A binder for Ras suppressor protein 1 (UniProt Q01730) faces a mixed chemical surface: a broad sheet of strands where hydrophobic side chains lie among acids, bases and amides. Covering the greasy spots means displacing water from their polar neighbors too.

The target sequence is: SKSLKKLVEESREKNQPEVDMSDRGISSMLDVNGLFSLAHITQLVLSHNKLTTVPPNVAELKNLEVLNFFNNQIEELPTQISSLQKLKHLNLGMNRLNTLPRGFGSSRLLEVLELTYNNLNEHSLPGNFFYLTTLRALYLSDNDFEILPPDIGKLTKLQILSLRDNDLISLPKEIGELTQLKELHIQGNRLTVLPPELGNLDLTGQKQVFKAENNPWVTPIADQFQLGVSHVFEYIRSETYKYLYGRHMQANPEPPKKNNDKSKKISRKPLAAKNK

The starting binder, a nanobody, is: QGQLVESGGGLVQPGGSLRLSCADAGQDFDLYAMAWYRQAPGKERELVARITFPGFTRYADSVKGRFTISRDNAKSTLYLQMNSLKPEDTAMYYCAATLVSEPHDLPSEYDYWGQGTRVTVSA

Predicted starting complex, target first:
């Protein structure tokens, strides 16, 4: 493979808009000489490296549309990440994030946000997170969310919402405001009931995906899942279910116990084994 | 429930070319990582090429320089241009897709699969 020096030189000399520095053992972006002078680039891939932080200098790459930090060891992001006003795709999957920086929601064009396999929960989201109203896909799988904030309903352009393998004990009624949603993945949580407002969505057609297995559903819902997803949606739209849901929420039952096996959430290099 | 449908396979002489297509009738596939896998008789399914949602490609060493993966999001179609075909390329070719923006490239990471299209390169 080319050296990092040659990659930077070629991008500068040939005005190449895309730079791929994946799988290079990079511990710091500051060690890549000339990287931040490449103001013309629109795509930067730093996946499968050893980054622990992202320097504020990332904001100097003002034309970035795609920024990929998948599978690093990043523990925090600089507030300047949100100044990347052309950013459409941000991949932070398989890192060690437990918070997002203040002002993160200021990215005005963001369409895809990948946060799978981090240590995020509902308190990790900054106050303006839900201003990311351009999002079409939000991946929060394999984190530590116990609730999904009601402001999720503000993300009205969402087509894909993945909450797989969190610790969710409930979904907010505002989930029903996501009228463009085509795919909802809530499998592997601690969910016992569905909000009736989910019934406002059409997630049962051939163009839609609803995955909800591996949750401790109450028997009436579990029975409907045995019949099929369309039966689940018919049931949650019924007056019978609206009554059951209201009683369930009033009783405020103790949530099912968490699964304490967190070993698969550790951000390490499992991808080396994948490459065989 | 999205469905992937492959086409463009067939019989070709060594050195020839084929272009495989994969269409998704129900899904906005520009949000997916997509791949071509192949399976020869008696062998396990192996990655041929993969393209991520921003367009980053990865190729198996055996096809690098000969095959090109691409997609046209306006037509919701994934392509595999196969040039300089060899008898070793004979296999059933499958289109696959995943919501993971950078998959591990193991077949288990792909949620959606087509039925396959056969490519035969006669000796």
């Amino acid at each position: 493979s080319k050296s990092l020096k040659k990659l930077v030189e070629e991008s500068r000399e040939k005005n190449q808009p895309e730079v791929d520095m994946s799988d290079r053992g990079i511990s710091s972006m500051l060690d890549v000489n000339g990287l931040f002078s490449l103001a013309h680039i629109t795509q930067l891939v730093l996946s499968h490296n050893k980054l622990t932080t992202v320097p504020p200098n990332v904001a100097e790459l003002k034309n970035l549309e795609v920024l990929n930090f998948f599978n690093n060891q990043i523990e925090e992001l600089p507030t300047q990440i949100s100044s990347l006003q052309k950013l459409k795709h941000l991949n932070l999957g398989m890192n060690r994030l437990n918070t997002l920086p203040r002002g993160f929601g200021s990215s005005r064009l963001l369409e895809v946000l990948e946060l799978t396999y981090n240590n995020l929960n509902e308190h990790s989201l900054p106050g303006n997170f839900f201003y990311l109203t351009t999002l079409r896909a939000l991946y929060l799988s394999d984190n530590d969310f116990e609730i999904l904030p009601p402001d999720i309903g503000k993300l009205t352009k969402l087509q894909i919402l993945s909450l797989r393998d969190n610790d969710l004990i409930s979904l907010p009624k505002e989930i029903g405001e996501l009228t463009q949603l085509k795919e909802l993945h809530i499998q592997g949580n601690r969910l016992t009931v569905l909000p009736p407002e989910l019934g406002n969505l059409d997630l049962t057609g051939q163009k839609q995906v609803f995955k909800a297995e591996n949750n401790p559903w109450v028997t009436p819902i579990a029975d409907q899942f045995q019949l099929g997803v369309s039966h689940v949606f018919e049931y949650i739209r019924s007056e019978t279910y609206k009554y059951l849901y209201g009683r369930h929420m009033q009783a405020n039952p103790e949530p099912p116990k968490k699964n304490n096996d967190k070993s698969k959430k550790i951000s390490r290099k499992p991808l080396a084994a994948k490459n065989k | 429930q999205g469905q992937l449908v492959e086409s463009g396979g067939g019989l070709v002489q060594p050195g020839g070319s084929l272009r495989l297509s994969c269409a998704d009738a129900g899904q906005d596939f520009d949000l997916y990582a997509m791949a071509w896998y192949r399976q020869a008789p008696g062998k396990e399914r192996e990655l041929v090429a993969r393209i991520t949602f921003p367009g980053f490609t990865r190729y198996a060493d055996s096809v690098k320089g000969r095959f090109t993966i691409s997609r046209d999001n306006a037509k919701s179609t994934l392509y595999l241009q196969m040039n300089s075909l060899k008898p070793e390329d004979t296999a059933m070719y499958y289109c696959a897709a995943t919501l993971v923006s950078e998959p591990h490239d193991l077949p288990s990471e792909y949620d959606y699969w087509g039925q396959g299209t056969r490519v035969t390169v006669s000796a």

Both chains are numbered sequentially, without an antibody numbering scheme. All structures and effects on binding described here come from computation, not measurement. Each candidate is built on the best design so far, the incumbent, and compared with it.

The first candidate is G26W/S101N. In CDR1, Gly26 grazes the target's Lys207, while Ser101 in CDR3 hydrogen-bonds to the target's Asn91. Predicted affinity is lower, and the starting design stays. No reliable pose emerges, so contacts cannot show whether the bulky tryptophan, the longer asparagine or both are responsible.

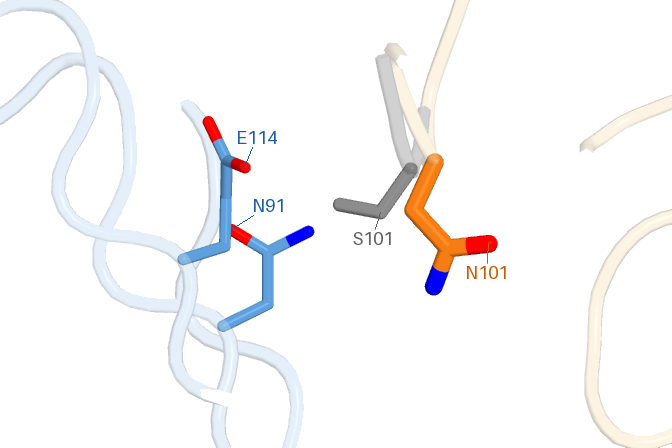
S101N is shown with the old side chain in gray, the new one in orange, and target residues Asn91 and Glu114 in blue. In every panel, a dashed line is a polar contact in that particular model; the description keeps to bonds found in a majority of the models.

D28T/S101T/H104Q alters Asp28, which forms a salt bridge with the target's Arg136; Ser101, the partner of target Asn91; and His104, which rests against target Leu271 and Lys274. The combination is computed to be favorable and becomes the incumbent. Thr28 lies against the target's Gln159, Ile160 and Lys182. Thr101 keeps the Asn91 bond, adds one to target Glu114 and touches target Tyr139, while Gln104 retains Leu271. Elsewhere, binder Asp111 pairs with target Lys211, and binder Leu31 loses its backbone bond to Tyr139. Threonine may suit this mixed surface by offering both a hydroxyl and a methyl group, though no mutation can be credited alone.

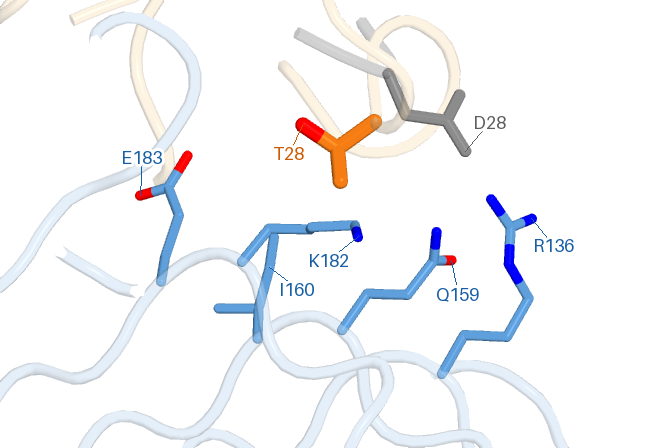
D28T is shown with target residues Arg136, Gln159, Ile160, Lys182 and Glu183.

L31V/T101S/Q104H shortens Leu31, a CDR1 residue lying against the target's Arg136 and Ile160, and reverts Thr101 and Gln104, whose contacts are described above. Predicted affinity decreases sharply, and the candidate is dropped. It has no dependable pose. Since serine and histidine are both accommodated in the starting complex, suspicion falls on valine's shorter reach, but the three effects are not separated.

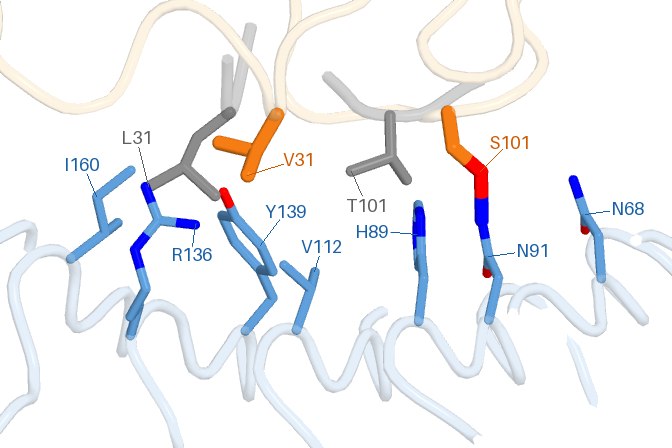
L31V and T101S appear among target residues including Asn91, Arg136, Tyr139 and Ile160.

In F53V/D111Q, CDR2 gives up the Phe53 ring that contacts the target's His89, and CDR3 gives up the Asp111 charge paired with target Lys211. Predicted affinity is much higher, and both mutations are carried forward. Val53 only brushes His89, and Gln111 has no lasting partner. The new hydrogen bonds lie elsewhere: binder Thr28 and the backbone of binder Gln1 reach target Glu183, which loses its bond to binder Tyr112, and binder Gln27 reaches target Gln208. Removing the ring, the salt bridge or both may let the nanobody settle more comfortably.

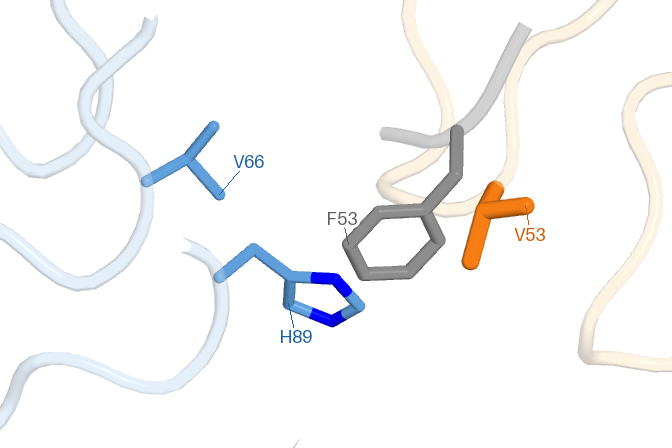
F53V is shown with the target's Val66 and His89.

F56A trims Phe56, a CDR2 residue in glancing contact with the target's Glu18, Asp20 and Gln43. The mutation is predicted to be harmless but no help, so the incumbent stands. Ala56 makes no persistent contact, and gains elsewhere come with losses. The ring apparently contributes little beside these polar residues.

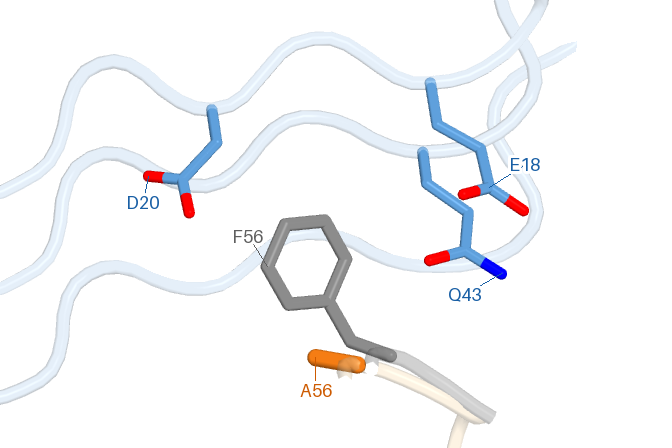
F56A is shown with the target's Glu18, Asp20 and Gln43.

L31W enlarges Leu31, now nestled among the target's Arg136, Ala137, Gln159 and Ile160. This is computed to be strongly unfavorable and is not kept. The binder can no longer be placed with confidence. A plausible reading, consistent with the valine-containing candidate, is that this niche fits leucine's size and shape closely.

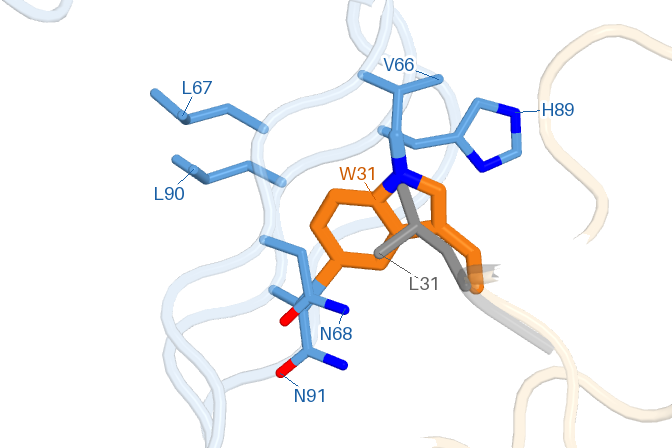
L31W is shown with the old binder laid onto the new pose, near target residues including Val66, Asn68, His89 and Asn91.

F56R puts arginine where Phe56 skims the target's Glu18, Asp20 and Gln43. Predicted affinity increases, making this the incumbent. Arg56 forms a salt bridge with Asp20 and lies against target Val45. Because alanine makes no difference here, the gain probably comes from what arginine adds, a complementary charge on a long arm, more than from losing the ring.

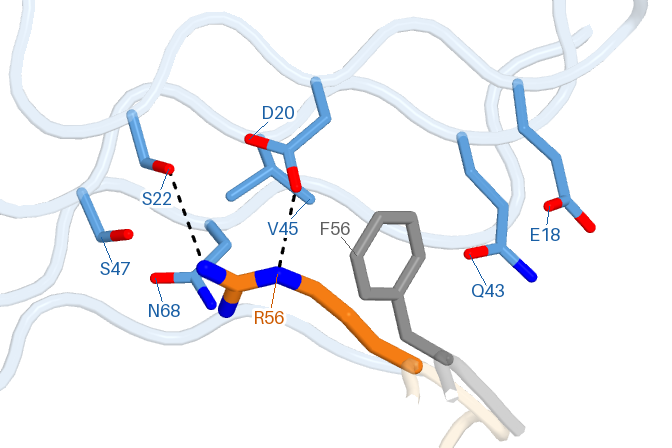
F56R appears with target residues including Glu18, Asp20, Gln43 and Val45.

Q27E places an acid in CDR1, where Gln27 touches the target's Lys182 and hydrogen-bonds to its Gln208. Predicted affinity is about the same, and glutamine stays. Glu27 forms a salt bridge with Lys182 and touches target Lys207 but lacks the Gln208 bond, which may amount to an even trade.

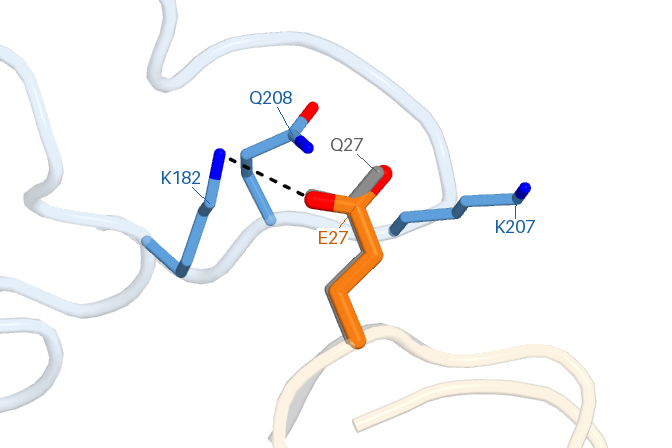
Q27E is shown with the target's Lys182, Lys207 and Gln208.

V100L lengthens Val100, a CDR3 residue with no stable hold on the target. The change is computed to be neutral and is set aside. Although binder Gln104 gains bonds to the target backbone, Leu100 finds no partner, so its extra carbon probably has nothing to bury itself against.

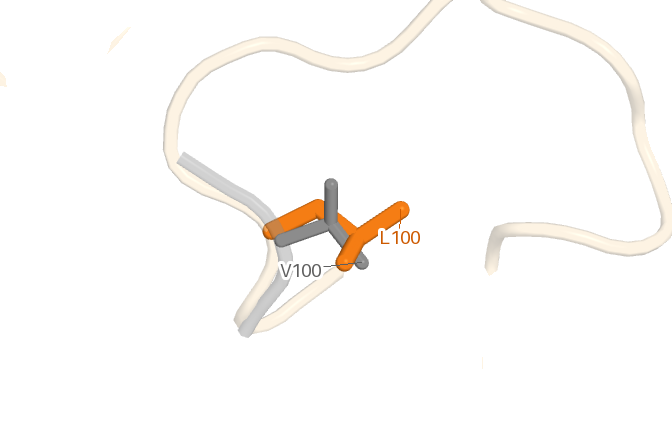
V100L is shown with no target residue close enough to draw.

V100R gives the same unengaged valine a longer, positively charged replacement. Predicted affinity hardly moves, leaving the incumbent in place. Arg100 just reaches the target's Tyr117 and Leu271, perhaps too lightly to matter.

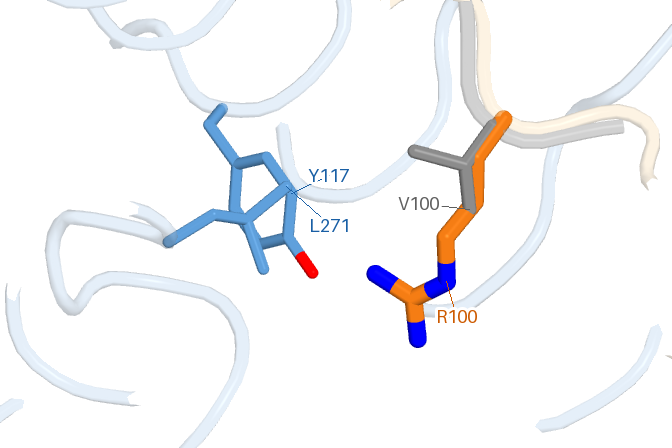
V100R is shown with the target's Tyr117 and Leu271.

V100K puts lysine in place of that valine. It is predicted to be slightly helpful and is carried forward. Lys100 has no consistent target contact, while binder Thr101 loses touch with target Tyr139 and binder Glu102 loses a bond to target Ser47. The contacts do not explain this small gain, and the arginine result argues against charge alone.

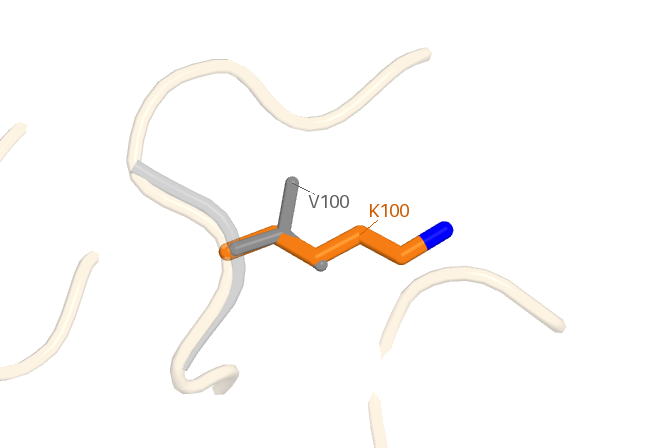
V100K is shown without target residues, none being near enough to draw.

Q27S shortens Gln27, which now touches the target's Lys182 and Lys207 and bonds to its Gln208. With predicted affinity essentially unchanged, the incumbent remains. Ser27 keeps only the Lys182 contact. As with glutamate, the Gln208 bond seems dispensable.

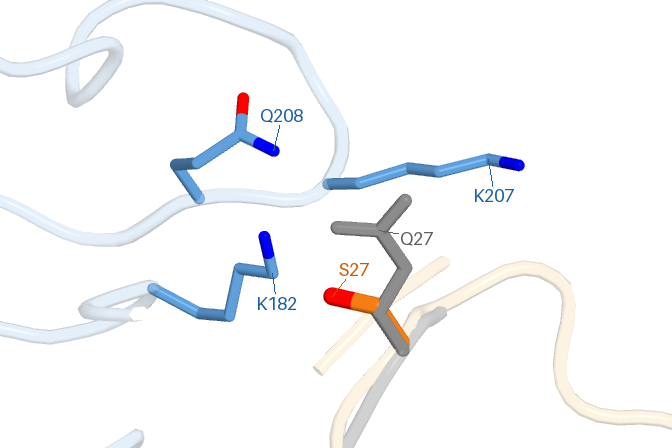
Q27S appears beside the target's Lys182, Lys207 and Gln208.

Q104M removes the amide of Gln104, a residue that leans on the target's Leu271 and bonds to the backbone of its Ala272. The swap is predicted to make little difference and is not adopted. Met104 rests against both residues, so nonpolar contact may compensate for the missing bond.

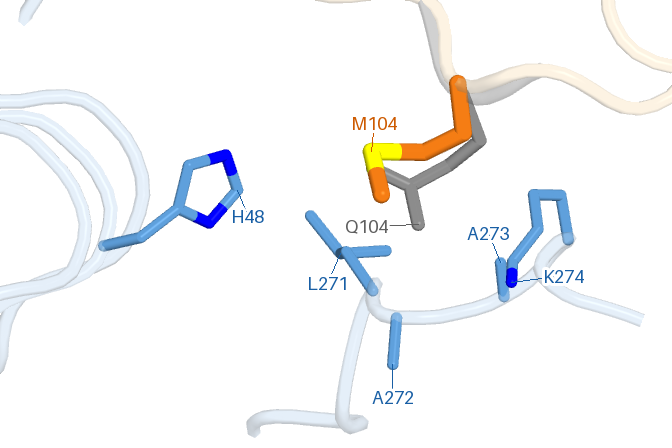
Q104M is shown with target residues including His48, Leu271 and Ala272.

R56N/T101F/E102W changes three polar residues. Arg56 pairs with target Asp20, Thr101 bonds to target Asn91 and Glu114, and Glu102 bonds to target Asn68 while touching target Phe70. The set is predicted to be very harmful and is rejected. The pose shifts: Asn56 bonds to target Glu18, Phe101 lies among the target's Val66, Asn68, His89, Asn91 and Val112, and Trp102 covers target Val45 and Val66. Binder Leu99 loses the target's Ile160 and His185. The new aromatic contacts seem a poor substitute for the polar network, though blame cannot be assigned to one mutation.

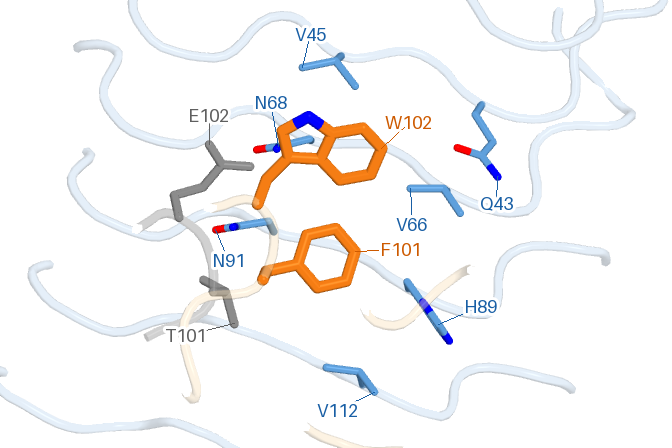
T101F and E102W appear with target residues including Val45, Val66, Asn68, His89 and Asn91.

The best design overall is the V100K candidate, which carries D28T/F53V/F56R/V100K/S101T/H104Q/D111Q. Its predicted affinity is far higher than that of the start, and its interface is modelled with confidence.

Its sequence is: QGQLVESGGGLVQPGGSLRLSCADAGQTFDLYAMAWYRQAPGKERELVARITVPGRTRYADSVKGRFTISRDNAKSTLYLQMNSLKPEDTAMYYCAATLKTEPQDLPSEYQYWGQGTRVTVSA

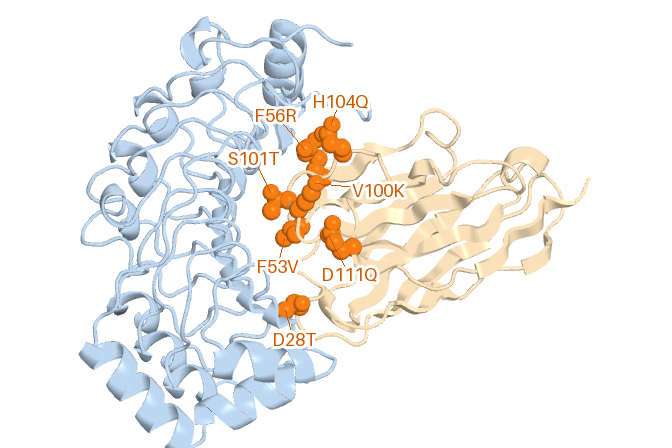
The whole final complex shows the target in pale blue, the binder in pale orange, and side chains that differ from the start as orange spheres.

For this target, the predictions favor moderate hydrophobic side chains surrounded by matched polar groups. In CDR1, that means leucine at 31 against the target's Ala137 and Ile160. The favored pose also pairs binder Asp30 with target Arg136 and has binder Gln1, Thr28 and Tyr32 bonding to target Glu183. In CDR2, arginine at 56, reaching target Asp20, is the clearest single gain. In CDR3, Leu99 covers the target's Tyr139, Ile160 and His185, a small hydroxyl-bearing residue at 101 meets target Asn91 and Glu114, and glutamate at 102 meets target Asn68, although none of these three is tested alone.

Binder Val53 and Gln111 are favored as a pair, while positions 27, 100 and 104 tolerate varied chemistry, with a slight preference for lysine at 100. The predictions argue against resizing Leu31, combining tryptophan at 26 with asparagine at 101, or giving up the Asp20 salt bridge while putting large aromatic rings at 101 and 102.